# An antibody Fv against a bacterial MoaD/ThiS family protein

The starting design is an antibody Fv that sits across a patch of strands and loops on its target, a bacterial MoaD/ThiS family protein. Every structure and binding effect described here is computed, not measured.

Target: MESKHMVRLELYGMARHLVGAGDMRVPVAPDATVGALLREAARLAPALVGVVLEADGTPIAPNYVLLDGRGTAALDDPVSDGDRPCLFVLASGG

Starting design: VH: QVQLKESGPGLVAPSQSLSITCTVSGFPLSSYPIHWVRQPPGKGLEWLGVIINPLQILYNSALMSRVSISKDNSKSQVFLKMKSLQTDDTAMYYCARLYVDLDKDSSGMDYWGQGTSVTVSS VL: QAVVTQESALTTSPGETVTLTCRSSTGAVTDSHGANWVQEKPDHLFTGLIGGTSVRLPGVPARFSGSLIGDKAALTITGAQTEDEAIYFCALLFDNLEVFGGGTKLTVL

This is the structural model for those sequences.
């Protein structure tokens, strides 16, 4: 049985609206990248696809990823247990 | 102290290219998106684009065929390049930092450079 | 294309409350437009005031507040000071395009 980690992905903007929650729990491998995290998020929440994420998990502008709440992240960056991944919006409000 | 400072050529001939460097200090460039904005003389602000990270860059669609934005996080520098300049590209050019407050679900351009003047003259 | 419209000029007095507005040609301004307010003082000194419609950026005096009023974004200065004389720009995000308004020249007499 392959071990998975539950990562809390915070959601902002349209992503929050489409999912109906401020976050989602995403099972990923221990060494998952941001791209792997988002690909699994797209599979678990199909409502995001075509609006916030491409089917492969690539963010659709103006959506992007932050780690640790203040730093922008690339898709090939690793996600660790201490990280706070956020699917954020360039001009978020409200 | 957070600072952004633009450095550019000042005077450029028509049809030539422009290179402006935004040098930042007081924060890690890798953690903040950087906007580019210009202000033609006596006019308002025009957004040129934003670099979120090296592979996620948004451009003003009216200008995107002529504008390129890049950065070097290790040098704390963001670069604006613009080709095929004409006299109506004369403006003050600014870089600005995007501040994110995740707890309040907001973002804004909090710190701006002093700008650099670019005149396109034949 | 979206056009963002602001009052061209407003006059107020020290201690008064003044409200600047920001309108979109495409319809009502909502939180999804992420309204930003930026102050320009002489010698091209730009400072961010408000992001995300209503959130003061760090270090911004409490007299500045942002809101939605009707179909517009609004910047309210409660108890205007003489140093608040400046040009105020709003910016709204439309899909992948930030669009600035024309700016409001605020005079404080």
């Amino acid at each position: 049985m392959e071990s998975k980690h539950m990562v809390r992905l915070e959601l902002y903007g349209m992503a929050r609206h489409l999912v109906g929650a401020g976050d989602m729990r995403v099972p990923v491998a221990p060494d998952a990248t941001v791209g792997a995290l988002l690909r699994e998020a797209a599979r678990l929440a199909p409502a995001l696809v075509g609006v916030v994420l491409e089917a492969d998990g690539t963010p659709i502008a103006p959506n992007y990823v932050l780690l640790d709440g203040r730093g922008t992240a690339a898709l090939d960056d690793p996600v660790s247990d201490g990280d706070r991944p956020c699917l954020f919006v360039l001009a978020s409000g409200g | 102290q957070v600072q952004l400072k633009e450095s550019g050529p000042g005077l450029v001939a028509p049809s030539q290219s422009l290179s402006i460097t935004c040098t930042v200090s007081g924060f890690p460039l890798s953690s903040y998106p950087i906007h580019w904005v210009r202000q033609p003389p006596g006019k308002g602000l025009e957004w040129l684009g934003v670099i979120i990270n090296p592979l996620q860059i948004l451009y003003n669609s009216a200008l995107m065929s002529r504008v390129s934005i890049s950065k070097d996080n290790s040098k704390s520098q963001v670069f604006l390049k613009m080709k095929s300049l004409q006299t109506d590209d004369t403006a003050m050019y600014y870089c600005a930092r995007l501040y994110v407050d995740l707890d309040k679900d907001s973002s804004g351009m909090d710190y701006w450079g002093q700008g650099t003047s670019v005149t396109v003259s034949s | 294309q979206a056009v963002v419209t602001q009052e061209s000029a407003l006059t107020t007095s020290p201690g008064e409350t003044v409200t600047l507005t920001c309108r979109s040609s495409t319809g009502a301004v909502t939180d999804s437009h992420g309204a930003n307010w930026v102050q320009e003082k002489p010698d091209h000194l730009f400072t961010g005031l408000i992001g995300g419609t209503s959130v003061r950026l760090p270090g911004v005096p409490a007299r500045f507040s942002g809101s939605l009023i009707g179909d517009k974004a609004a910047l309210t200065i409660t108890g205007a000071q003489t140093e608040d004389e400046a040009i105020y720009f709003c910016a709204l995000l439309f899909d992948n395009l930030e669009v600035f308004g024309g700016g409001t020249k605020l005079t404080v007499l």

Numbering is sequential along each chain, with no antibody scheme applied. The heavy chain makes most of the contacts. In CDR-H3, Leu102 nestles among target Tyr12, Leu66, Gly69, Cys86 and Phe88, while Asp103 forms a salt bridge with target Arg84. CDR-H1 and CDR-H2 meet the target around Tyr64 and Thr72, and the light chain reaches target Ala61, Ala91 and Gly93.

Each design is made from, and compared with, the best one so far, called the parent.

## The light chain beside the target's tail

The first swap is light-chain glycine 34 to asparagine, at a position that only grazes target Ala91 and Ser92. Predicted binding is reduced, so the starting design remains the parent. The asparagine makes the same faint contacts. Elsewhere, light-chain Asn96 gains packing against target Pro62, and heavy-chain Asn53 loses its hydrogen bond to the backbone of target Ala73. The added bulk may shift how the Fv sits.

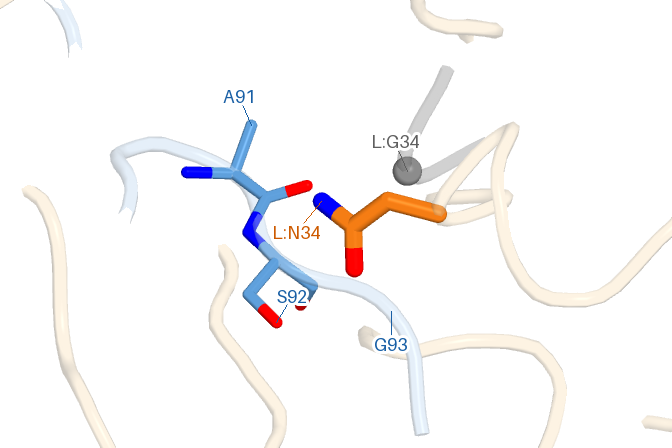
Light-chain glycine 34 to asparagine, with the old residue gray, the new one orange, and target Ala91, Ser92 and Gly93 blue. Throughout, dashed lines are the polar contacts of just the one model drawn; the discussion ignores those that don't recur across predictions.

## The heavy-chain loops across the target's strands

Three heavy-chain swaps come together: histidine 35 to methionine, asparagine 53 to tryptophan and leucine 102 to tyrosine. His35 has no lasting target contact, Asn53 bonds to the backbone of target Ala73, and Leu102 fills the pocket beside target Phe88. The combination is predicted to destabilize the complex greatly. No reliable pose emerges, so crowding by the larger rings is only a possible explanation.

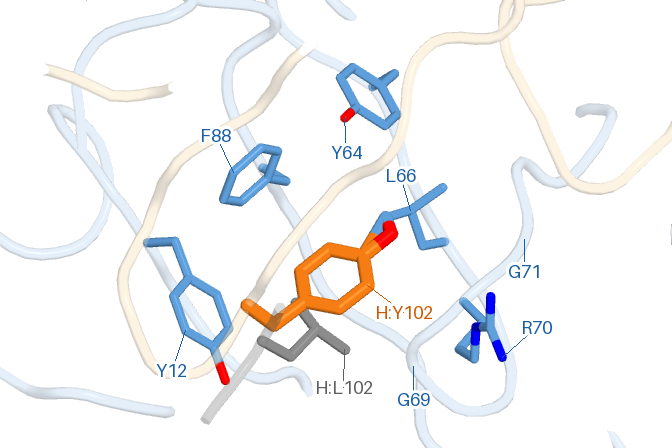
Heavy-chain leucine 102 to tyrosine, with target Tyr12, Leu66, Gly69 and Phe88.

Another design changes heavy-chain serine 30 to phenylalanine, asparagine 53 to phenylalanine and serine 106 to threonine. In the parent, the Ser30 backbone bonds to target Thr72, Asn53 bonds to target Ala73, and Ser106 brushes target Phe88 and Ser92. Predicted binding is sharply reduced, and the Fv cannot be placed with confidence. Phenylalanine cannot reproduce an asparagine's side-chain hydrogen bond, which may contribute.

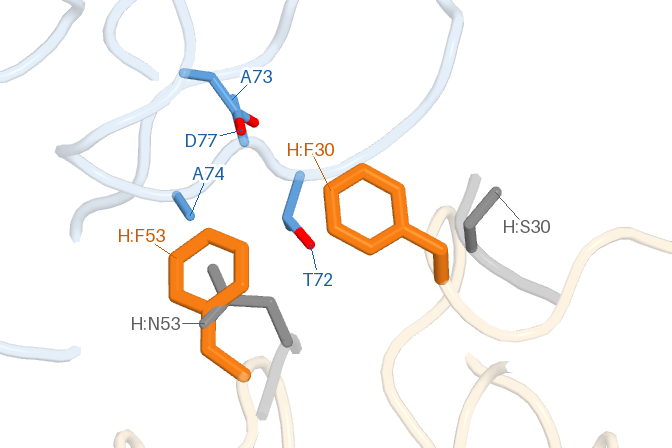
Heavy-chain asparagine 53 to phenylalanine and serine 30 to phenylalanine, with target Thr72, Ala73, Ala74 and Asp77.

Next come heavy-chain serine 31 to asparagine, glutamine 56 to valine and leucine 102 to aspartate. Ser31 lightly touches target Arg70, Gly71 and Thr72, Gln56 skims target Pro59, Asn63 and Tyr64, and Leu102 occupies the pocket. These swaps are predicted to destabilize the complex severely. The pose is uncertain, but the aspartate is a reasonable suspect, because burying a charge among mostly nonpolar groups is costly.

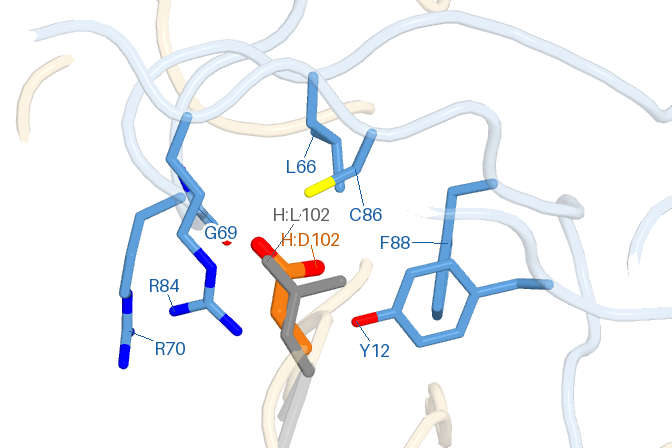
Heavy-chain leucine 102 to aspartate, laid onto the parent's pose, with target Tyr12, Leu66, Cys86 and Phe88.

Heavy-chain serine 30 to glycine and leucine 102 to serine are combined with light-chain glycine 34 to threonine. The old residues meet, respectively, target Thr72, the pocket and, faintly, target Ala91 and Ser92. Predicted binding is greatly reduced. Heavy-chain Gly30 loses the bond to target Thr72. Heavy-chain Ser102 hydrogen-bonds to target Gly69 and still touches Phe88, but gives up packing against Tyr12, Leu66 and Cys86. Serine may underfill the pocket, though enlarging light-chain Gly34 has already proved unfavorable once.

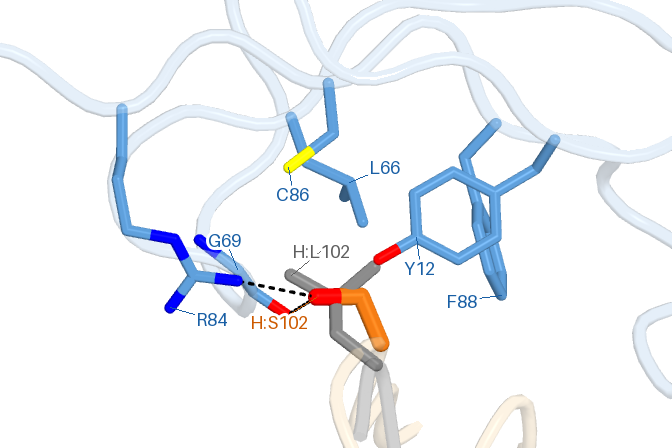
Heavy-chain leucine 102 to serine, with target Tyr12, Leu66, Gly69, Cys86 and Phe88.

Now take heavy-chain asparagine 53 to tyrosine, leucine 58 to serine and serine 107 to phenylalanine. Asn53 and Ser107 bond to the target backbone at Ala73 and Leu90, respectively, and Leu58 rests on target Ala61. The set is predicted to destabilize the complex strongly and yields no dependable pose. Replacing two hydrogen-bonding residues with rings while trimming a nonpolar contact plausibly removes too much support.

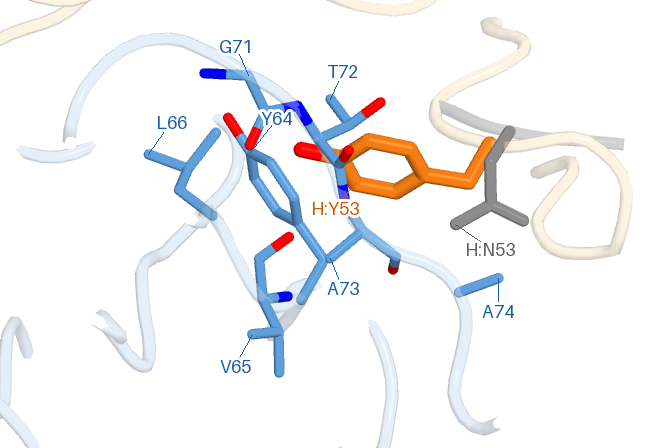
Heavy-chain asparagine 53 to tyrosine, laid onto the parent's pose, with target Tyr64, Thr72 and Ala73.

Still working from the starting design, a single swap changes heavy-chain leucine 98 to valine. The leucine makes only glancing contact with target Tyr64 and Leu90. Predicted binding is improved, and this design becomes the parent. Although shorter, the valine packs against target Leu90, and light-chain Asn96 gains contact with target Pro62. A compact side chain that branches near the backbone may let the surfaces settle together more closely.

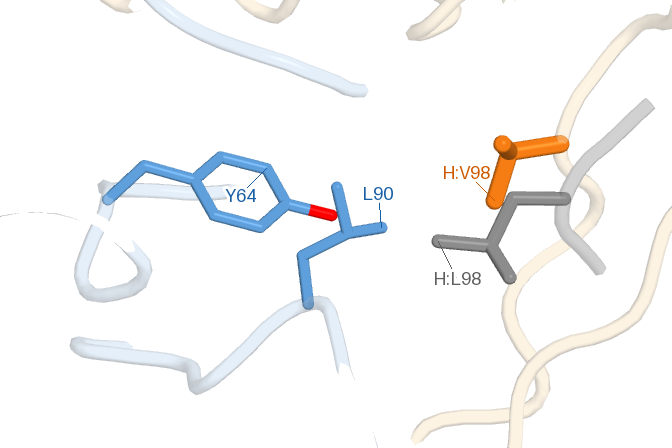
Heavy-chain leucine 98 to valine, with target Tyr64 and Leu90.

## The charged residues of CDR-H3

The next design carries heavy-chain isoleucine 52 to serine, aspartate 103 to tryptophan and aspartate 105 to histidine. Ile52 lies against target Tyr64 and Leu90, Asp103 pairs with target Arg84, and Asp105 touches target Tyr12. Predicted binding is reduced by a wide margin, with no trustworthy pose. Removing both a salt bridge and a nonpolar side chain could account for this, but their shares cannot be separated.

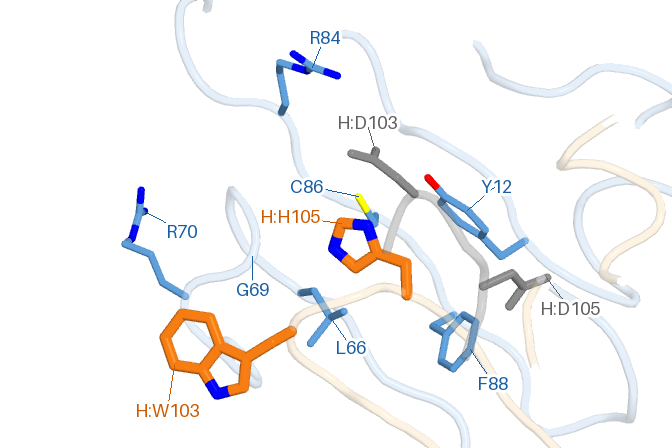
Heavy-chain aspartate 105 to histidine and aspartate 103 to tryptophan, with target Tyr12, Arg70, Arg84 and Phe88.

Consider heavy-chain serine 31 to arginine, valine 100 to isoleucine and aspartate 103 to glutamate. In this parent, Ser31 hydrogen-bonds to target Arg70 and Thr72, Val100 contacts target Leu66 and Phe88, and Asp103 bridges to target Arg84. The complex is predicted to be greatly destabilized. Heavy-chain Arg31 packs against target Gly71 without the serine's bonds, and heavy-chain Glu103 loses steady contact altogether. These losses seem to outweigh several gains, including that of heavy-chain Ile100 on target Tyr64. Keeping a charge does not guarantee keeping a salt bridge, since length matters too.

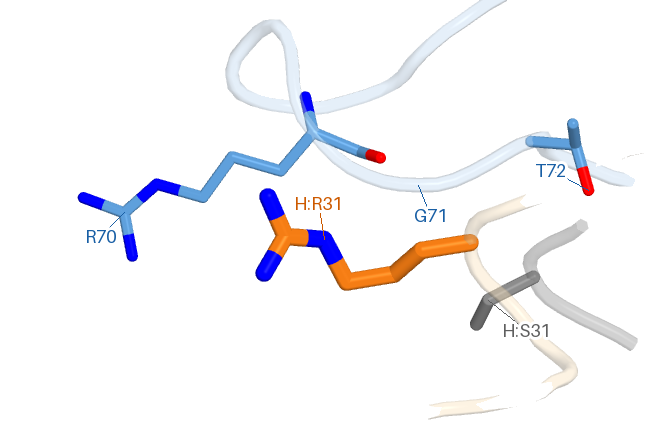
Heavy-chain serine 31 to arginine, with target Arg70, Gly71 and Thr72.

## CDR-L1 at the rim

Light-chain aspartate 31 to glycine removes a side chain from a position that just brushes target Gly93. Predicted binding is essentially unchanged, and the parent stays. The glycine has no steady contact, suggesting that the aspartate contributes little.

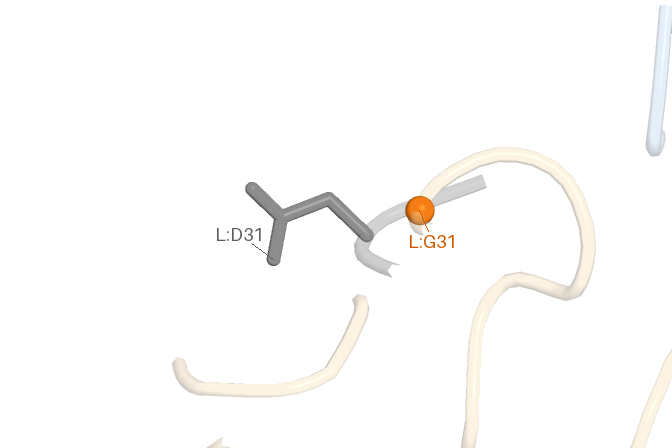
Light-chain aspartate 31 to glycine, with no target residue near enough to draw.

Next door, light-chain serine 32 to aspartate alters another residue that skims target Gly93. This leaves predicted binding about the same, and the swap is set aside. The aspartate only grazes target Ala91, so its charge probably stays in solvent.

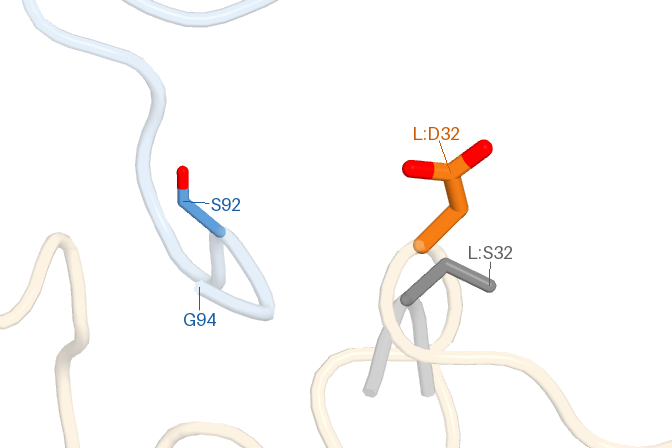
Light-chain serine 32 to aspartate, with target Ser92 and Gly94.

## CDR-H1, the pocket and the light-chain loops

Heavy-chain serine 31 to lysine and leucine 102 to threonine accompany light-chain leucine 93 to phenylalanine. Heavy-chain Ser31 bonds to target Arg70 and Thr72, heavy-chain Leu102 contacts target Tyr12, Leu66, Asp68, Cys86 and Phe88, and light-chain Leu93 touches target Ala91. Together the swaps are predicted to stabilize the complex, and all three pass into the new parent.

The lysine keeps the backbone bonds to target Thr72 and lies against Gly71. The threonine retains target Cys86 and Phe88 and bonds through its backbone to Tyr12. The phenylalanine spans target Pro62 and Ala91. Elsewhere, heavy-chain Asp105 gains a backbone bond to target Gly94, while heavy-chain Val98 and light-chain Asn96 lose their packing on target Leu90 and Pro62. Threonine's methyl group may preserve packing that serine cannot, and the ring may cover more surface, but no one swap can claim the gain.

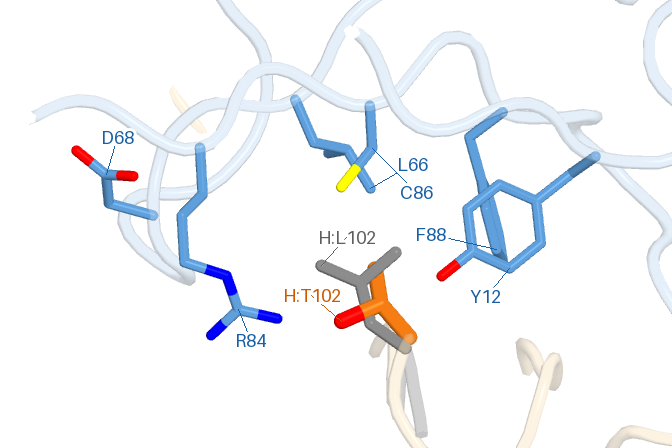
Heavy-chain leucine 102 to threonine, with target Tyr12, Leu66, Arg84, Cys86 and Phe88.

Light-chain aspartate 31 to glycine is tried on this parent, where the aspartate packs against target Gly93 and shares a backbone hydrogen bond with it. Predicted binding hardly moves, so the parent is retained. The packing disappears but the bond, which needs no side chain, survives, and this may explain the tolerance.

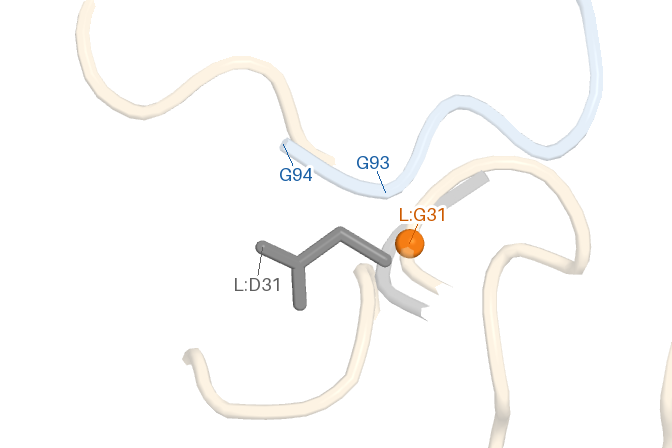
Light-chain aspartate 31 to glycine, with target Gly93 and Gly94.

Heavy-chain proline 33 to isoleucine now joins light-chain aspartate 31 to glycine and serine 32 to aspartate. The proline rests on target Tyr64 and Leu90, the aspartate meets target Gly93, and the serine grazes target Ala91. Predicted binding is improved, and all three swaps are carried forward.

The isoleucine keeps the proline's partners and adds target Thr72, while both light-chain positions touch only faintly. Heavy-chain Ser30 and Gln56 gain hydrogen bonds to target Thr72 and Pro59, respectively, and heavy-chain Ile52 reaches target Pro62. Since each light-chain swap is neutral alone, the isoleucine is the likeliest contributor, although a joint effect remains possible.

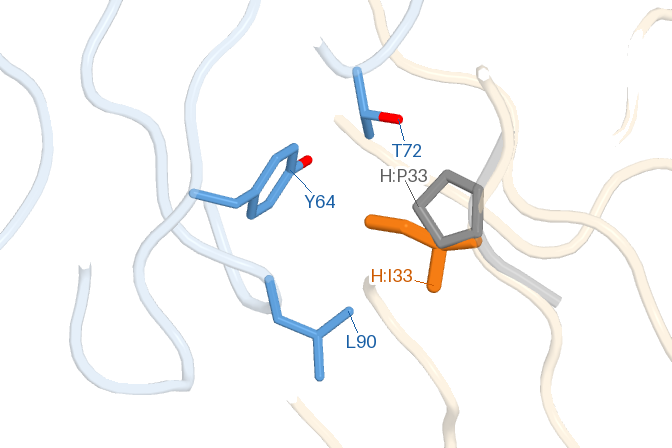
Heavy-chain proline 33 to isoleucine, with target Tyr64, Thr72 and Leu90.

## Around the central patch

The following design has heavy-chain isoleucine 33 to phenylalanine, tyrosine 99 to tryptophan and aspartate 105 to glutamate. Ile33 covers target Tyr64, Thr72 and Leu90, Tyr99 packs against and bonds to target Arg70, and Asp105 touches target Tyr12 and bonds to Ser92. Predicted binding is greatly reduced.

The phenylalanine keeps the same partners, but the tryptophan has no lasting contact. The glutamate exchanges the bonds to target Ser92 for a salt bridge with Arg16 and packing on Phe88. Among other losses, heavy-chain Asp101 no longer pairs with target Arg70. Releasing that arginine may cost more than the new bridge returns.

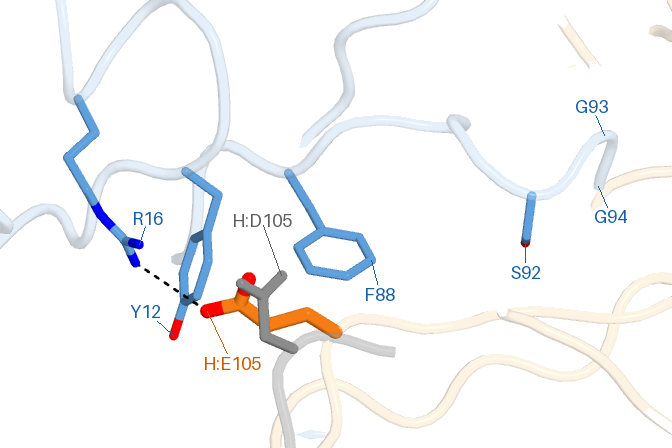
Heavy-chain aspartate 105 to glutamate, with target Tyr12, Arg16, Phe88 and Ser92.

Heavy-chain serine 30 to tyrosine, leucine 58 to methionine and lysine 104 to tyrosine are tested together. Ser30 bonds through its backbone to target Thr72, Leu58 touches target Ala61, and Lys104 has no steady partner. The trio is predicted to destabilize the complex. Heavy-chain Tyr30 keeps the bond, Tyr104 finds no partner, and Met58 extends onto target Pro62 and Leu90. Despite further gains elsewhere, heavy-chain Ile52 and Gln56 lose target Pro62 and Pro59, so the methionine may be displacing its neighbors.

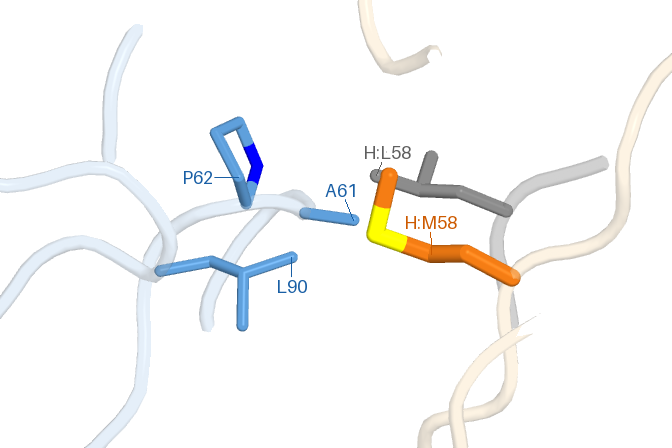
Heavy-chain leucine 58 to methionine, with target Ala61, Pro62 and Leu90.

On the same parent, heavy-chain aspartate 105 to asparagine and serine 106 to tryptophan come with light-chain threonine 53 to glutamine. The aspartate engages target Tyr12 and Ser92, the serine brushes target Phe88 and Ser92, and the threonine skims target Gly93. Predicted binding is reduced. The asparagine preserves the aspartate's contacts, and the other two remain marginal, so local contacts do not explain the result. Heavy-chain Val50, Ile52 and Tyr99 each lose some packing, which suggests a wider shift.

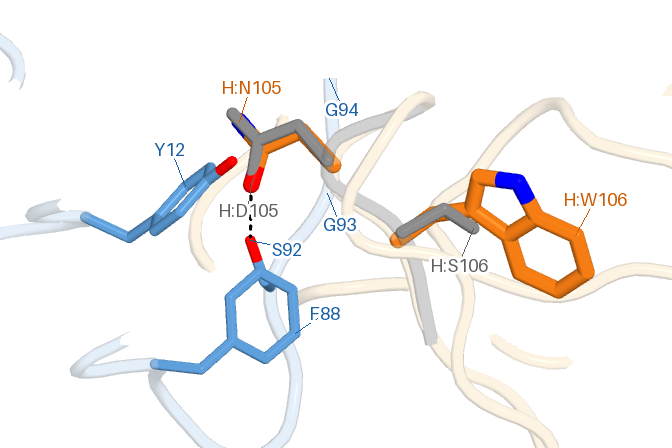
Heavy-chain aspartate 105 to asparagine and serine 106 to tryptophan, with target Tyr12, Phe88 and Ser92.

## The whole interface

The best design carries heavy-chain Lys31, Ile33, Val98 and Thr102 with light-chain Gly31, Asp32 and Phe93. Its predicted binding is greatly improved over the start, and its interface is modelled with confidence.

Final design: VH: QVQLKESGPGLVAPSQSLSITCTVSGFPLSKYIIHWVRQPPGKGLEWLGVIINPLQILYNSALMSRVSISKDNSKSQVFLKMKSLQTDDTAMYYCARVYVDTDKDSSGMDYWGQGTSVTVSS VL: QAVVTQESALTTSPGETVTLTCRSSTGAVTGDHGANWVQEKPDHLFTGLIGGTSVRLPGVPARFSGSLIGDKAALTITGAQTEDEAIYFCALFFDNLEVFGGGTKLTVL

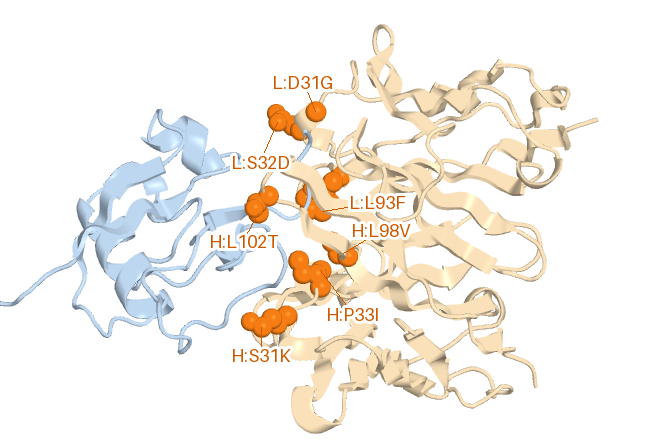
The final complex, with the target pale blue, the binder pale orange and the side chains that differ from the start as orange spheres.

The predictions favor moderately sized aliphatic side chains over the target's nonpolar patch: heavy-chain Ile33, Val50 and Ile52 around target Tyr64 and Leu90, and heavy-chain Val100 on target Leu66 and Phe88. Valine at heavy-chain 98 is the only swap predicted to help on its own. The pocket accommodates leucine or threonine at heavy-chain 102, and in the final model threonine combines packing with hydrogen bonds to target Tyr12, Gly69 and Arg84. An aromatic ring fits at light-chain 93, over target Pro62, Leu90 and Ala91.

Around this core, the favored designs keep heavy-chain Asp103 on target Arg84, heavy-chain Tyr99 and Asp101 on target Arg70, and heavy-chain Asp105 on target Ser92. Heavy-chain Gln56 and Ser107 bond to the target's backbone, while the backbone of heavy-chain 30 and 31 holds target Thr72. Light-chain 31 and 32 tolerate the changes tried.

The predictions argue against enlarging light-chain Gly34. Less firmly, because the evidence comes from combined swaps, they disfavor aromatic rings at heavy-chain 53, tyrosine, aspartate or serine at heavy-chain 102, and replacement of heavy-chain Tyr99, Asp103 or Asp105, even by close chemical relatives.